Q: A glutamate on a helix of the target, an ABM domain-containing protein from Pseudomonadota, sits ringed by nanobody side chains. What holds it there?

Target sequence: MWAVTRSIKFQNKLAKEAIINALKSRSKDMFQDGDMIIRAFTNVTENSIEIFHLFKNKEYVNKQRAGWTNQFWQDIREMGGTVSFTEGECEVEYSPRIDLKDFSKIE

Starting nanobody: QVQLQESGGGLVQPGGSLRLSCAASGFTFSFEFPRWYRQAPGEEREFVAFIFVVVGVTNYADSVKGRFTISRDNGKNTLYLQMNSLKPEDTAVYFCVASTPGSPPSWGQGTQVTVSS

Predicted structure:
């Protein structure tokens, strides 16, 4: 599996909220067309966020980068934000007592 | 369909001013990301200025900071670029560009700005 983590800083809280809502509105495209397995959002500060993406392999990441998402990261930079990333092979472990399908229902 | 039409280009002497306008039809600029790009002959397109009024954000390329001001008029659905203290290196075709977040941008046809004595 291949993971990409993006660290994003916005000029203000409202810019963060507007852009993240726009990204979430495209979730179907990310999961279906981009073969994304997991996406997690970590609210680091009012003006910053880290986004974790897990893919089957690096080839699927390259397909997605050739598509519309590259413009999305560029839009953030053009509004005065910063976008950086780290990536690599990812080994996943999870609790045998959890069903990922029902993850949002866990207490 | 989104259509963008630039106007206000022309010939101006160094140190002069111009105001570019971009009229949009087919939507309002309320949640679009309107911005200006420029392209000089034989060069790649260059970012100039960005505005997102709803969240109070503007951004400028370093080469135009303090000289150019981006603004908009929601009542007329119009984007503006006020260009002051113009220099020969500002000579380019200026493009109005708009997009929704994460969608391909729409480009105007461009308006020529020429700064020459």
């Amino acid at each position: 599996m291949w993971a990409v983590t993006r660290s994003i800083k916005f000029q203000n809280k409202l810019a963060k909220e507007a852009i993240i809502n726009a990204l979430k509105s495209r979730s179907k495209d990310m999961f279906q067309d981009g073969d994304m397995i997991i996406r997690a959002f970590t609210n680091v500060t009012e003006n910053s966020i880290e986004i974790f993406h897990l893919f089957k392999n690096k080839e699927y990441v390259n397909k997605q980068r050739a598509g519309w998402t590259n413009q999305f990261w560029q839009d953030i930079r053009e509004m005065g934000g910063t976008v950086s990333f780290t990536e690599g092979e990812c080994e996943v472990e999870y609790s045998p007592r959890i069903d990922l399908k029902d993850f949002s229902k866990i207490e | 369909q989104v259509q963008l039409q630039e106007s206000g280009g022309g010939l101006v002497q160094p140190g002069g001013s111009l105001r570019l306008s971009c009229a949009a039809s087919g939507f309002t600029f309320s949640f679009e990301f309107p911005r200006w790009y420029r392209q000089a002959p034989g060069e790649e397109r260059e970012f100039v200025a960005f505005i997102f009024v709803v969240v109070g954000v503007t951004n400028y390329a370093d080469s135009v900071k303090g000289r150019f001001t981006i603004s908009r008029d929601n009542g007329k659905n119009t984007l503006y670029l006020q260009m002051n203290s113009l220099k020969p290196e500002d000579t380019a075709v200026y493009f109005c560009v708009a997009s929704t977040p994460g969608s391909p941008p729409s480009w105007g046809q461009g308006t020529q700005v020429t700064v020459s004595s």

A: That is target Glu78. Nanobody Arg35 forms salt bridges with it and nearby Asp75, while the nanobody's Tyr37, Phe47, Phe50 and Asn59 gather around it. All structures and binding outcomes here are computed rather than measured.

Q: What does leucine in place of the nanobody's Pro105 do?

A: This CDR3 proline rests against target Gln71. The mutation is predicted to be helpful, making this design the current lead. Leucine keeps the same partner, so the contacts don't explain the gain.

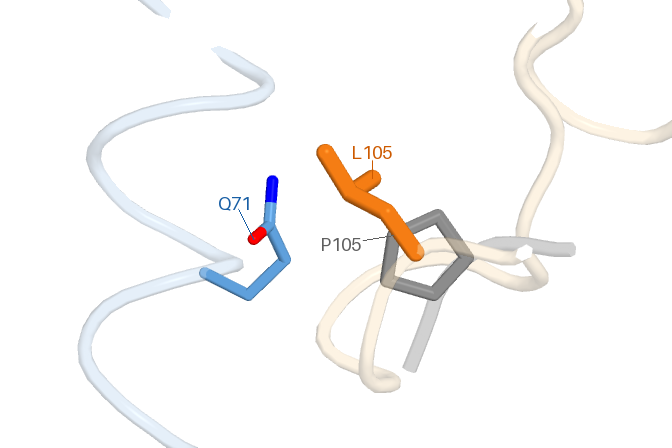
Leucine (orange) in place of Pro105 (gray), beside target Gln71 (blue). In every panel, a dashed line is a polar contact in that particular model; the text counts only contacts that most of the models share.

Q: What about asparagine in place of Phe50, methionine in place of Val55 and tryptophan in place of Leu105?

A: In CDR2, Phe50 touches target Glu78 and Met79, and Val55 touches target Leu14 and Ala15; Leu105 meets Gln71. The combination is computed to be very unfavorable. No reliable pose emerges, and the blame can't be apportioned.

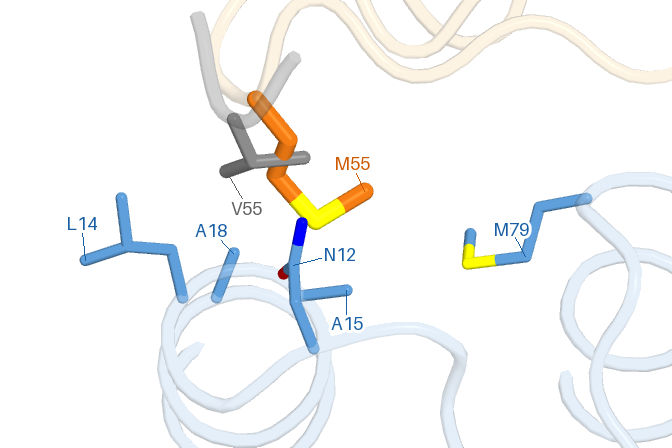
Methionine in place of Val55, overlaid on the earlier pose near target Leu14 and Ala15.

Q: And serine in place of Val55, alone?

A: Besides its side-chain contacts, Val55 makes a backbone hydrogen bond to target Asn12. Serine is predicted to be very harmful. It could offer the same backbone bond, so lost nonpolar packing is the likelier cause.

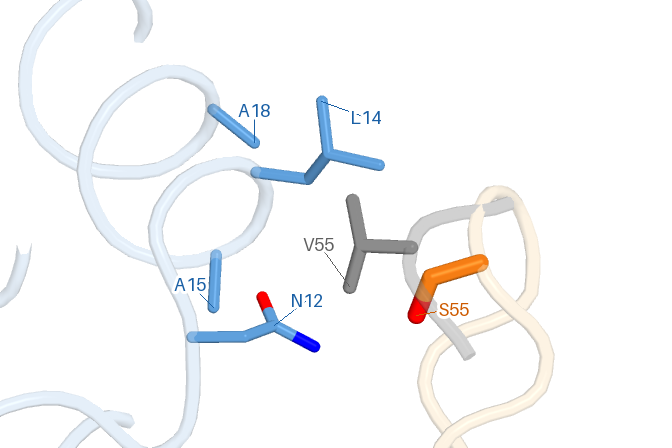
Serine in place of Val55, overlaid near target Asn12, Leu14 and Ala15.

Q: How does glutamine in place of Arg35 fare?

A: This CDR1 arginine pairs with target Asp75 and Glu78. Replacing it is predicted to be severely damaging, probably because a shorter, neutral side chain cannot form salt bridges.

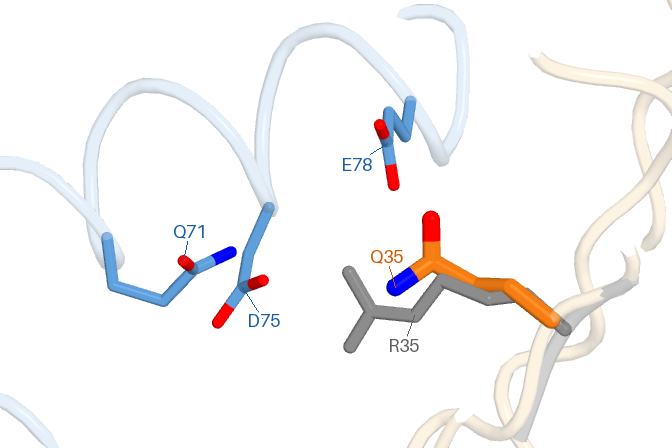
Glutamine in place of Arg35, overlaid near target Asp75 and Glu78.

Q: What of leucine in place of Val57, aspartate in place of Asn59 and serine in place of Gly102?

A: Val57 touches target Gln11 and Met79, and Asn59 hydrogen-bonds to Glu78's backbone. Gly102's backbone, initially bonded to target Arg26, engages Asp75 in the current lead. This design is computed to be strongly unfavorable. Aspartate may be repelled by Glu78, though its effect isn't isolated.

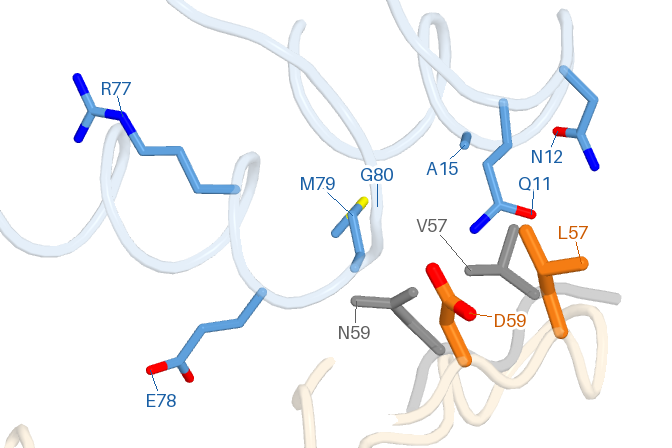
Aspartate in place of Asn59 and leucine in place of Val57, overlaid near target Gln11, Glu78 and Met79.

Q: And isoleucine in place of Phe33, with leucine in place of both Thr58 and Gly102?

A: Phe33 in CDR1 lies against target Ile19, Asp75 and Met79; Thr58 and Gly102 make backbone bonds to target Gln11 and Asp75, respectively. The set is predicted to be very harmful. Losing the aromatic ring is one possible cause.

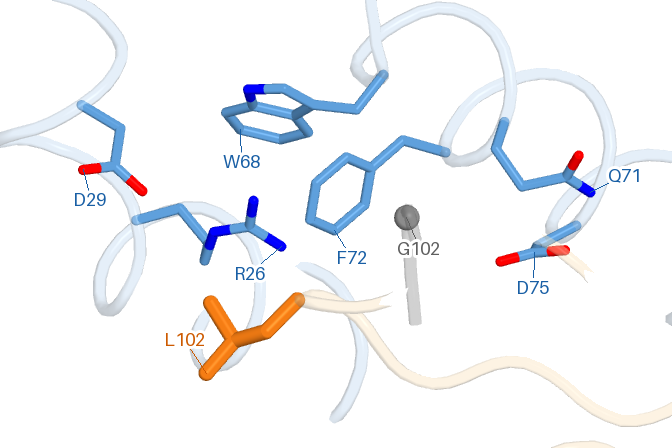
Leucine in place of Gly102, overlaid near target Arg26, Trp68 and Asp75.

Q: Suppose leucine in place of Gly102 comes with proline in place of Phe50?

A: Gly102 bonds to target Asp75, and Phe50 covers target Glu78 and Met79. The pair is predicted to be highly damaging. Proline removes the aromatic surface and may distort the strand, but leucine could contribute too.

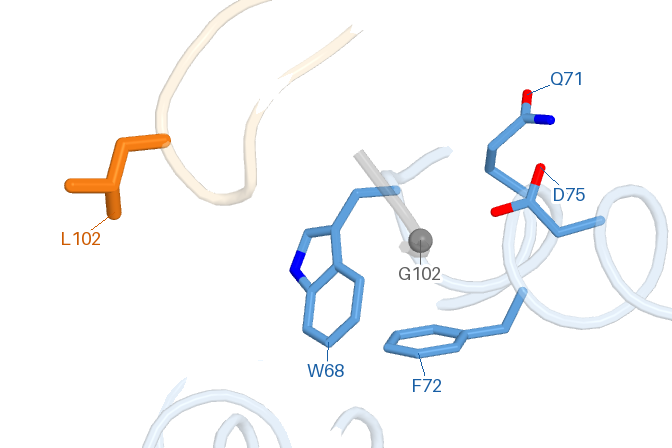
Leucine in place of Gly102, overlaid near target Trp68, Phe72 and Asp75.

Q: What about just tyrosine in place of Phe50?

A: The original ring lies against target Glu78 and Met79. Tyrosine is computed to be very unfavorable. With no dependable pose, the reason is a guess: its added hydroxyl may lack room or a bonding partner.

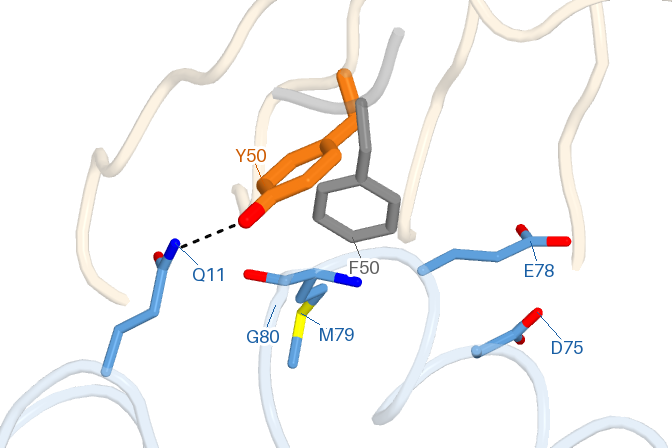
Tyrosine in place of Phe50, with target Glu78 and Met79.

Q: And tryptophan in place of Asn59?

A: This CDR2 asparagine nestles against target Glu78, Met79 and Gly80, hydrogen-bonding to the backbone. Tryptophan is predicted to be severely harmful, perhaps because its bulky ring cannot reproduce that fit.

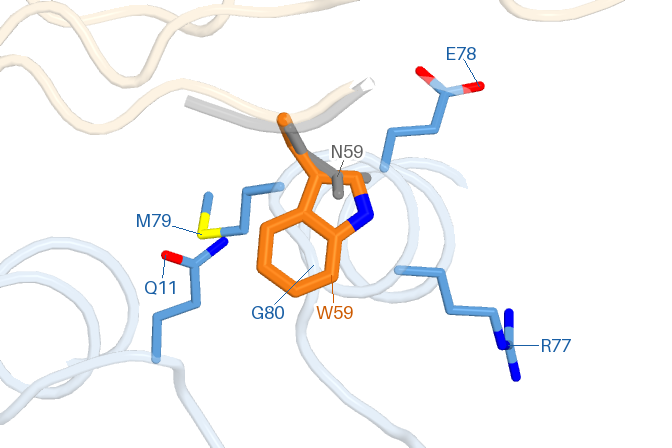
Tryptophan in place of Asn59, overlaid near target Glu78, Met79 and Gly80.

Q: How about valine in place of Asn59?

A: Asparagine's amide bonds to the backbone of target Glu78. Valine is also predicted to be very damaging. It is compact but has no polar group, suggesting that the bond matters.

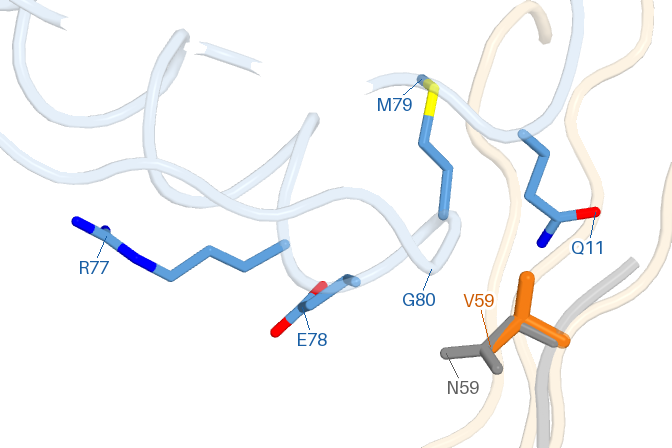
Valine in place of Asn59, overlaid near target Glu78 and Met79.

Q: What comes of serine in place of Gly56, histidine in place of Gly102 and threonine in place of Ser103?

A: Gly56 grazes target Asn12, Gly102 bonds to target Asp75, and Ser103 brushes target Arg26 and Gln71. Together the mutations are computed to be strongly unfavorable. The loops may change shape, but no trustworthy pose shows how.

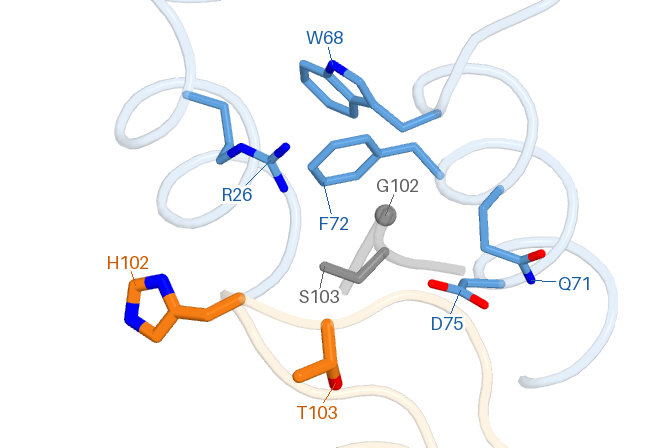
Histidine in place of Gly102 and threonine in place of Ser103, overlaid near target Arg26, Gln71 and Asp75.

Q: And threonine in place of Val57?

A: This CDR2 valine contacts target Gln11 and Met79. In the current lead, threonine is predicted to be very harmful. The shapes are similar, so this interface may depend on the methyl group that becomes a hydroxyl.

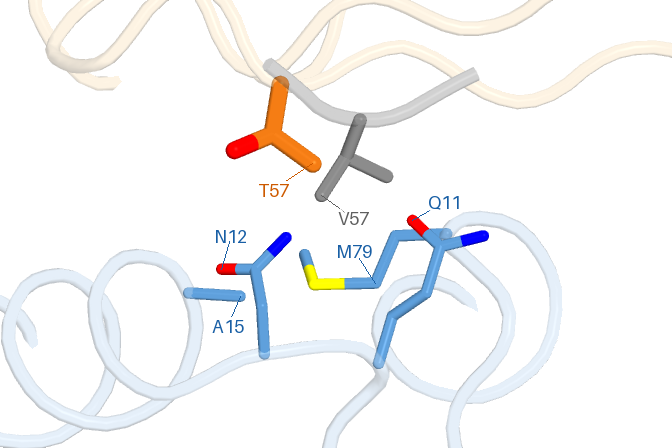
Threonine in place of Val57, with target Gln11 and Met79.

Q: What does serine in place of Asn59 do?

A: Asn59 reaches the target backbone at Glu78. Serine is computed to be highly unfavorable. Although polar, it is probably too short to supply the same bond and packing.

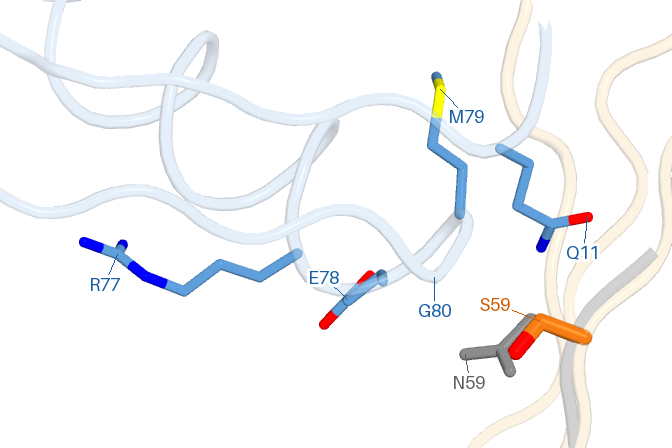
Serine in place of Asn59, overlaid near target Glu78 and Gly80.

Q: What about histidine in place of Arg35, threonine in place of Asn59 and alanine in place of Thr100?

A: Arg35 and Asn59 both hold target Glu78, while Thr100 skims target Asp75. The design is predicted to be severely damaging, plausibly because the salt bridges and the backbone bond are disturbed together.

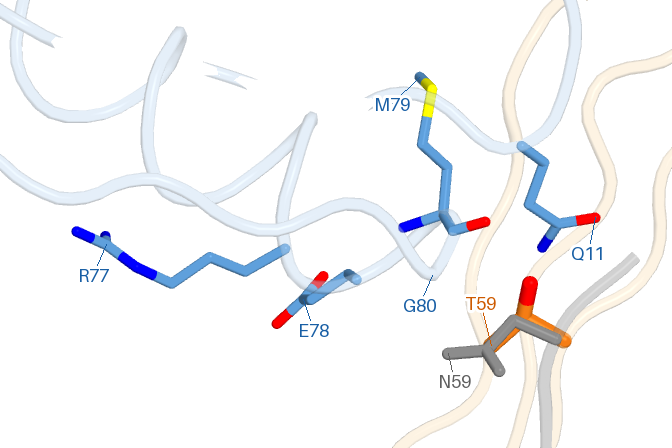
Threonine in place of Asn59, overlaid near target Glu78 and Met79.

Q: And serine in place of Phe29, with phenylalanine in place of Gly102?

A: Phe29 in CDR1 has no lasting target contact; Gly102 has its backbone bond to target Asp75. The pair is predicted to be advantageous, and both join the current lead. Phe102 trades that bond for packing against target Ala22, Arg26 and Trp68. The ring plausibly fills space between helices, though Ser29 may also contribute.

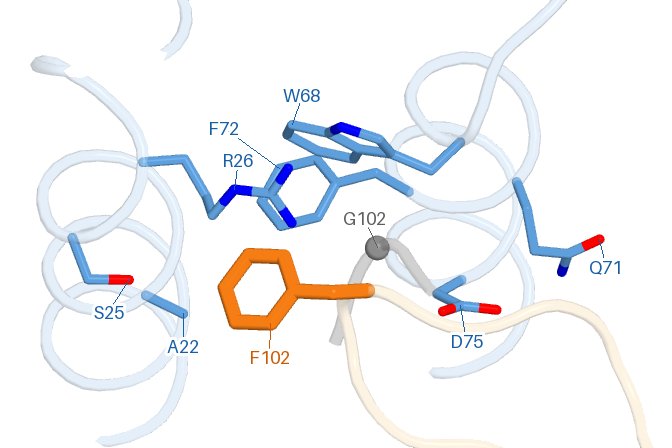
Phenylalanine in place of Gly102, with target Ala22, Arg26 and Trp68.

Q: What of methionine in place of Pro34, isoleucine in place of Val53 and methionine in place of Pro101?

A: Only Pro101, in CDR3, steadily touches the target, at Ala22 and Phe72. This design is computed to be favorable and becomes the current lead. Met101 lies along target Ala18, Ile19 and Ala22, a nonpolar patch that may suit its flexible chain. Met34 and Ile53 make no stable target contact but could help indirectly.

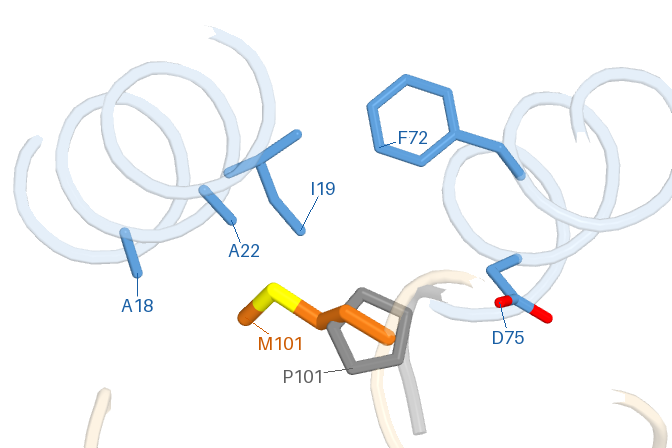
Methionine in place of Pro101, with target Ala18, Ile19 and Ala22.

Q: How does threonine in place of Val57 fare now, with glycine in place of Ser103?

A: Val57 still meets target Gln11 and Met79, and Ser103 grazes target Gln71. The pair is predicted to be tolerated, with no real gain, so the current lead stays. Thr57 keeps Gln11, leaves Met79 and hydrogen-bonds to target Asn12. Nanobody Phe52 gains target Ala15, Ile19 and Met79, while Val55 loses its Asn12 bond and Met101 loses Ala18. The mutations acquired since threonine's earlier appearance may cushion it.

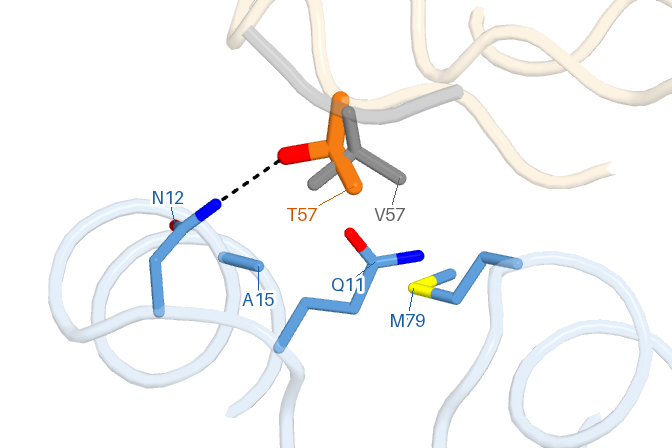
Threonine in place of Val57, with target Gln11, Asn12 and Met79.

Q: And glycine in place of Ser103 by itself?

A: Serine only brushes target Gln71. The mutation is predicted to be harmless but no improvement, and isn't kept. Glycine makes no persistent contact, suggesting that this side chain adds little.

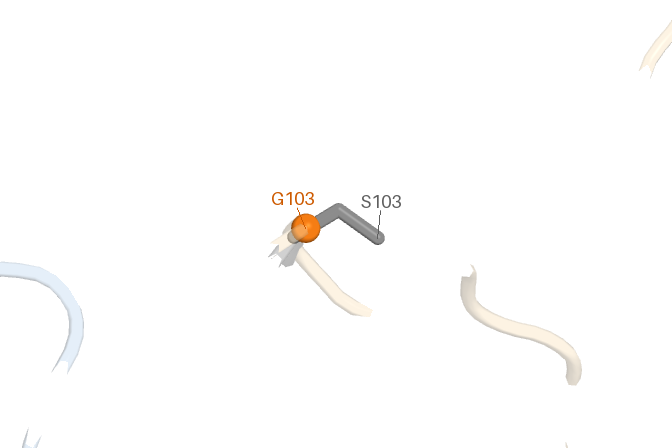
Glycine in place of Ser103, with no target residue close enough to draw.

Q: Which design is best overall?

A: The one carrying Ser29, Met34, Ile53, Met101, Phe102 and Leu105: QVQLQESGGGLVQPGGSLRLSCAASGFTSSFEFMRWYRQAPGEEREFVAFIFIVVGVTNYADSVKGRFTISRDNGKNTLYLQMNSLKPEDTAVYFCVASTMFSPLSWGQGTQVTVSS

It is computed to be far more favorable than the start, with moderate confidence in its modelled interface.

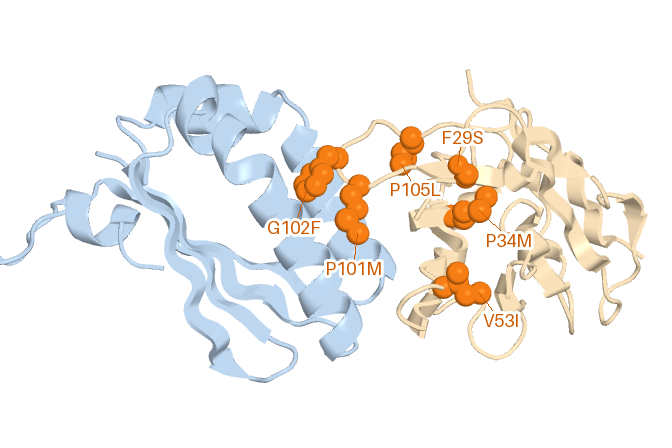
The final complex, with target pale blue, nanobody pale orange and mutated side chains as orange spheres.

Q: What does this target want from a binder?

A: The predictions favor enclosing target Glu78 with positively charged Arg35, the amide of Asn59 and aromatic Tyr37, Phe47 and Phe50. They favor nonpolar Phe33, Phe52, Val55 and Val57 around target Ala15, Ala18, Ile19 and Met79, plus backbone bonds to target Gln11 and Asn12. In CDR3 they favor hydrophobic side chains: Leu105 and, though never isolated, Met101 and Phe102, whose ring ends up reaching target Leu23 and Phe72 as well.

They argue against neutralizing Arg35, replacing Asn59, adding a hydroxyl to Phe50 or making Val55 small and polar. Threonine in place of Val57 is a risk that depends on the rest of the nanobody.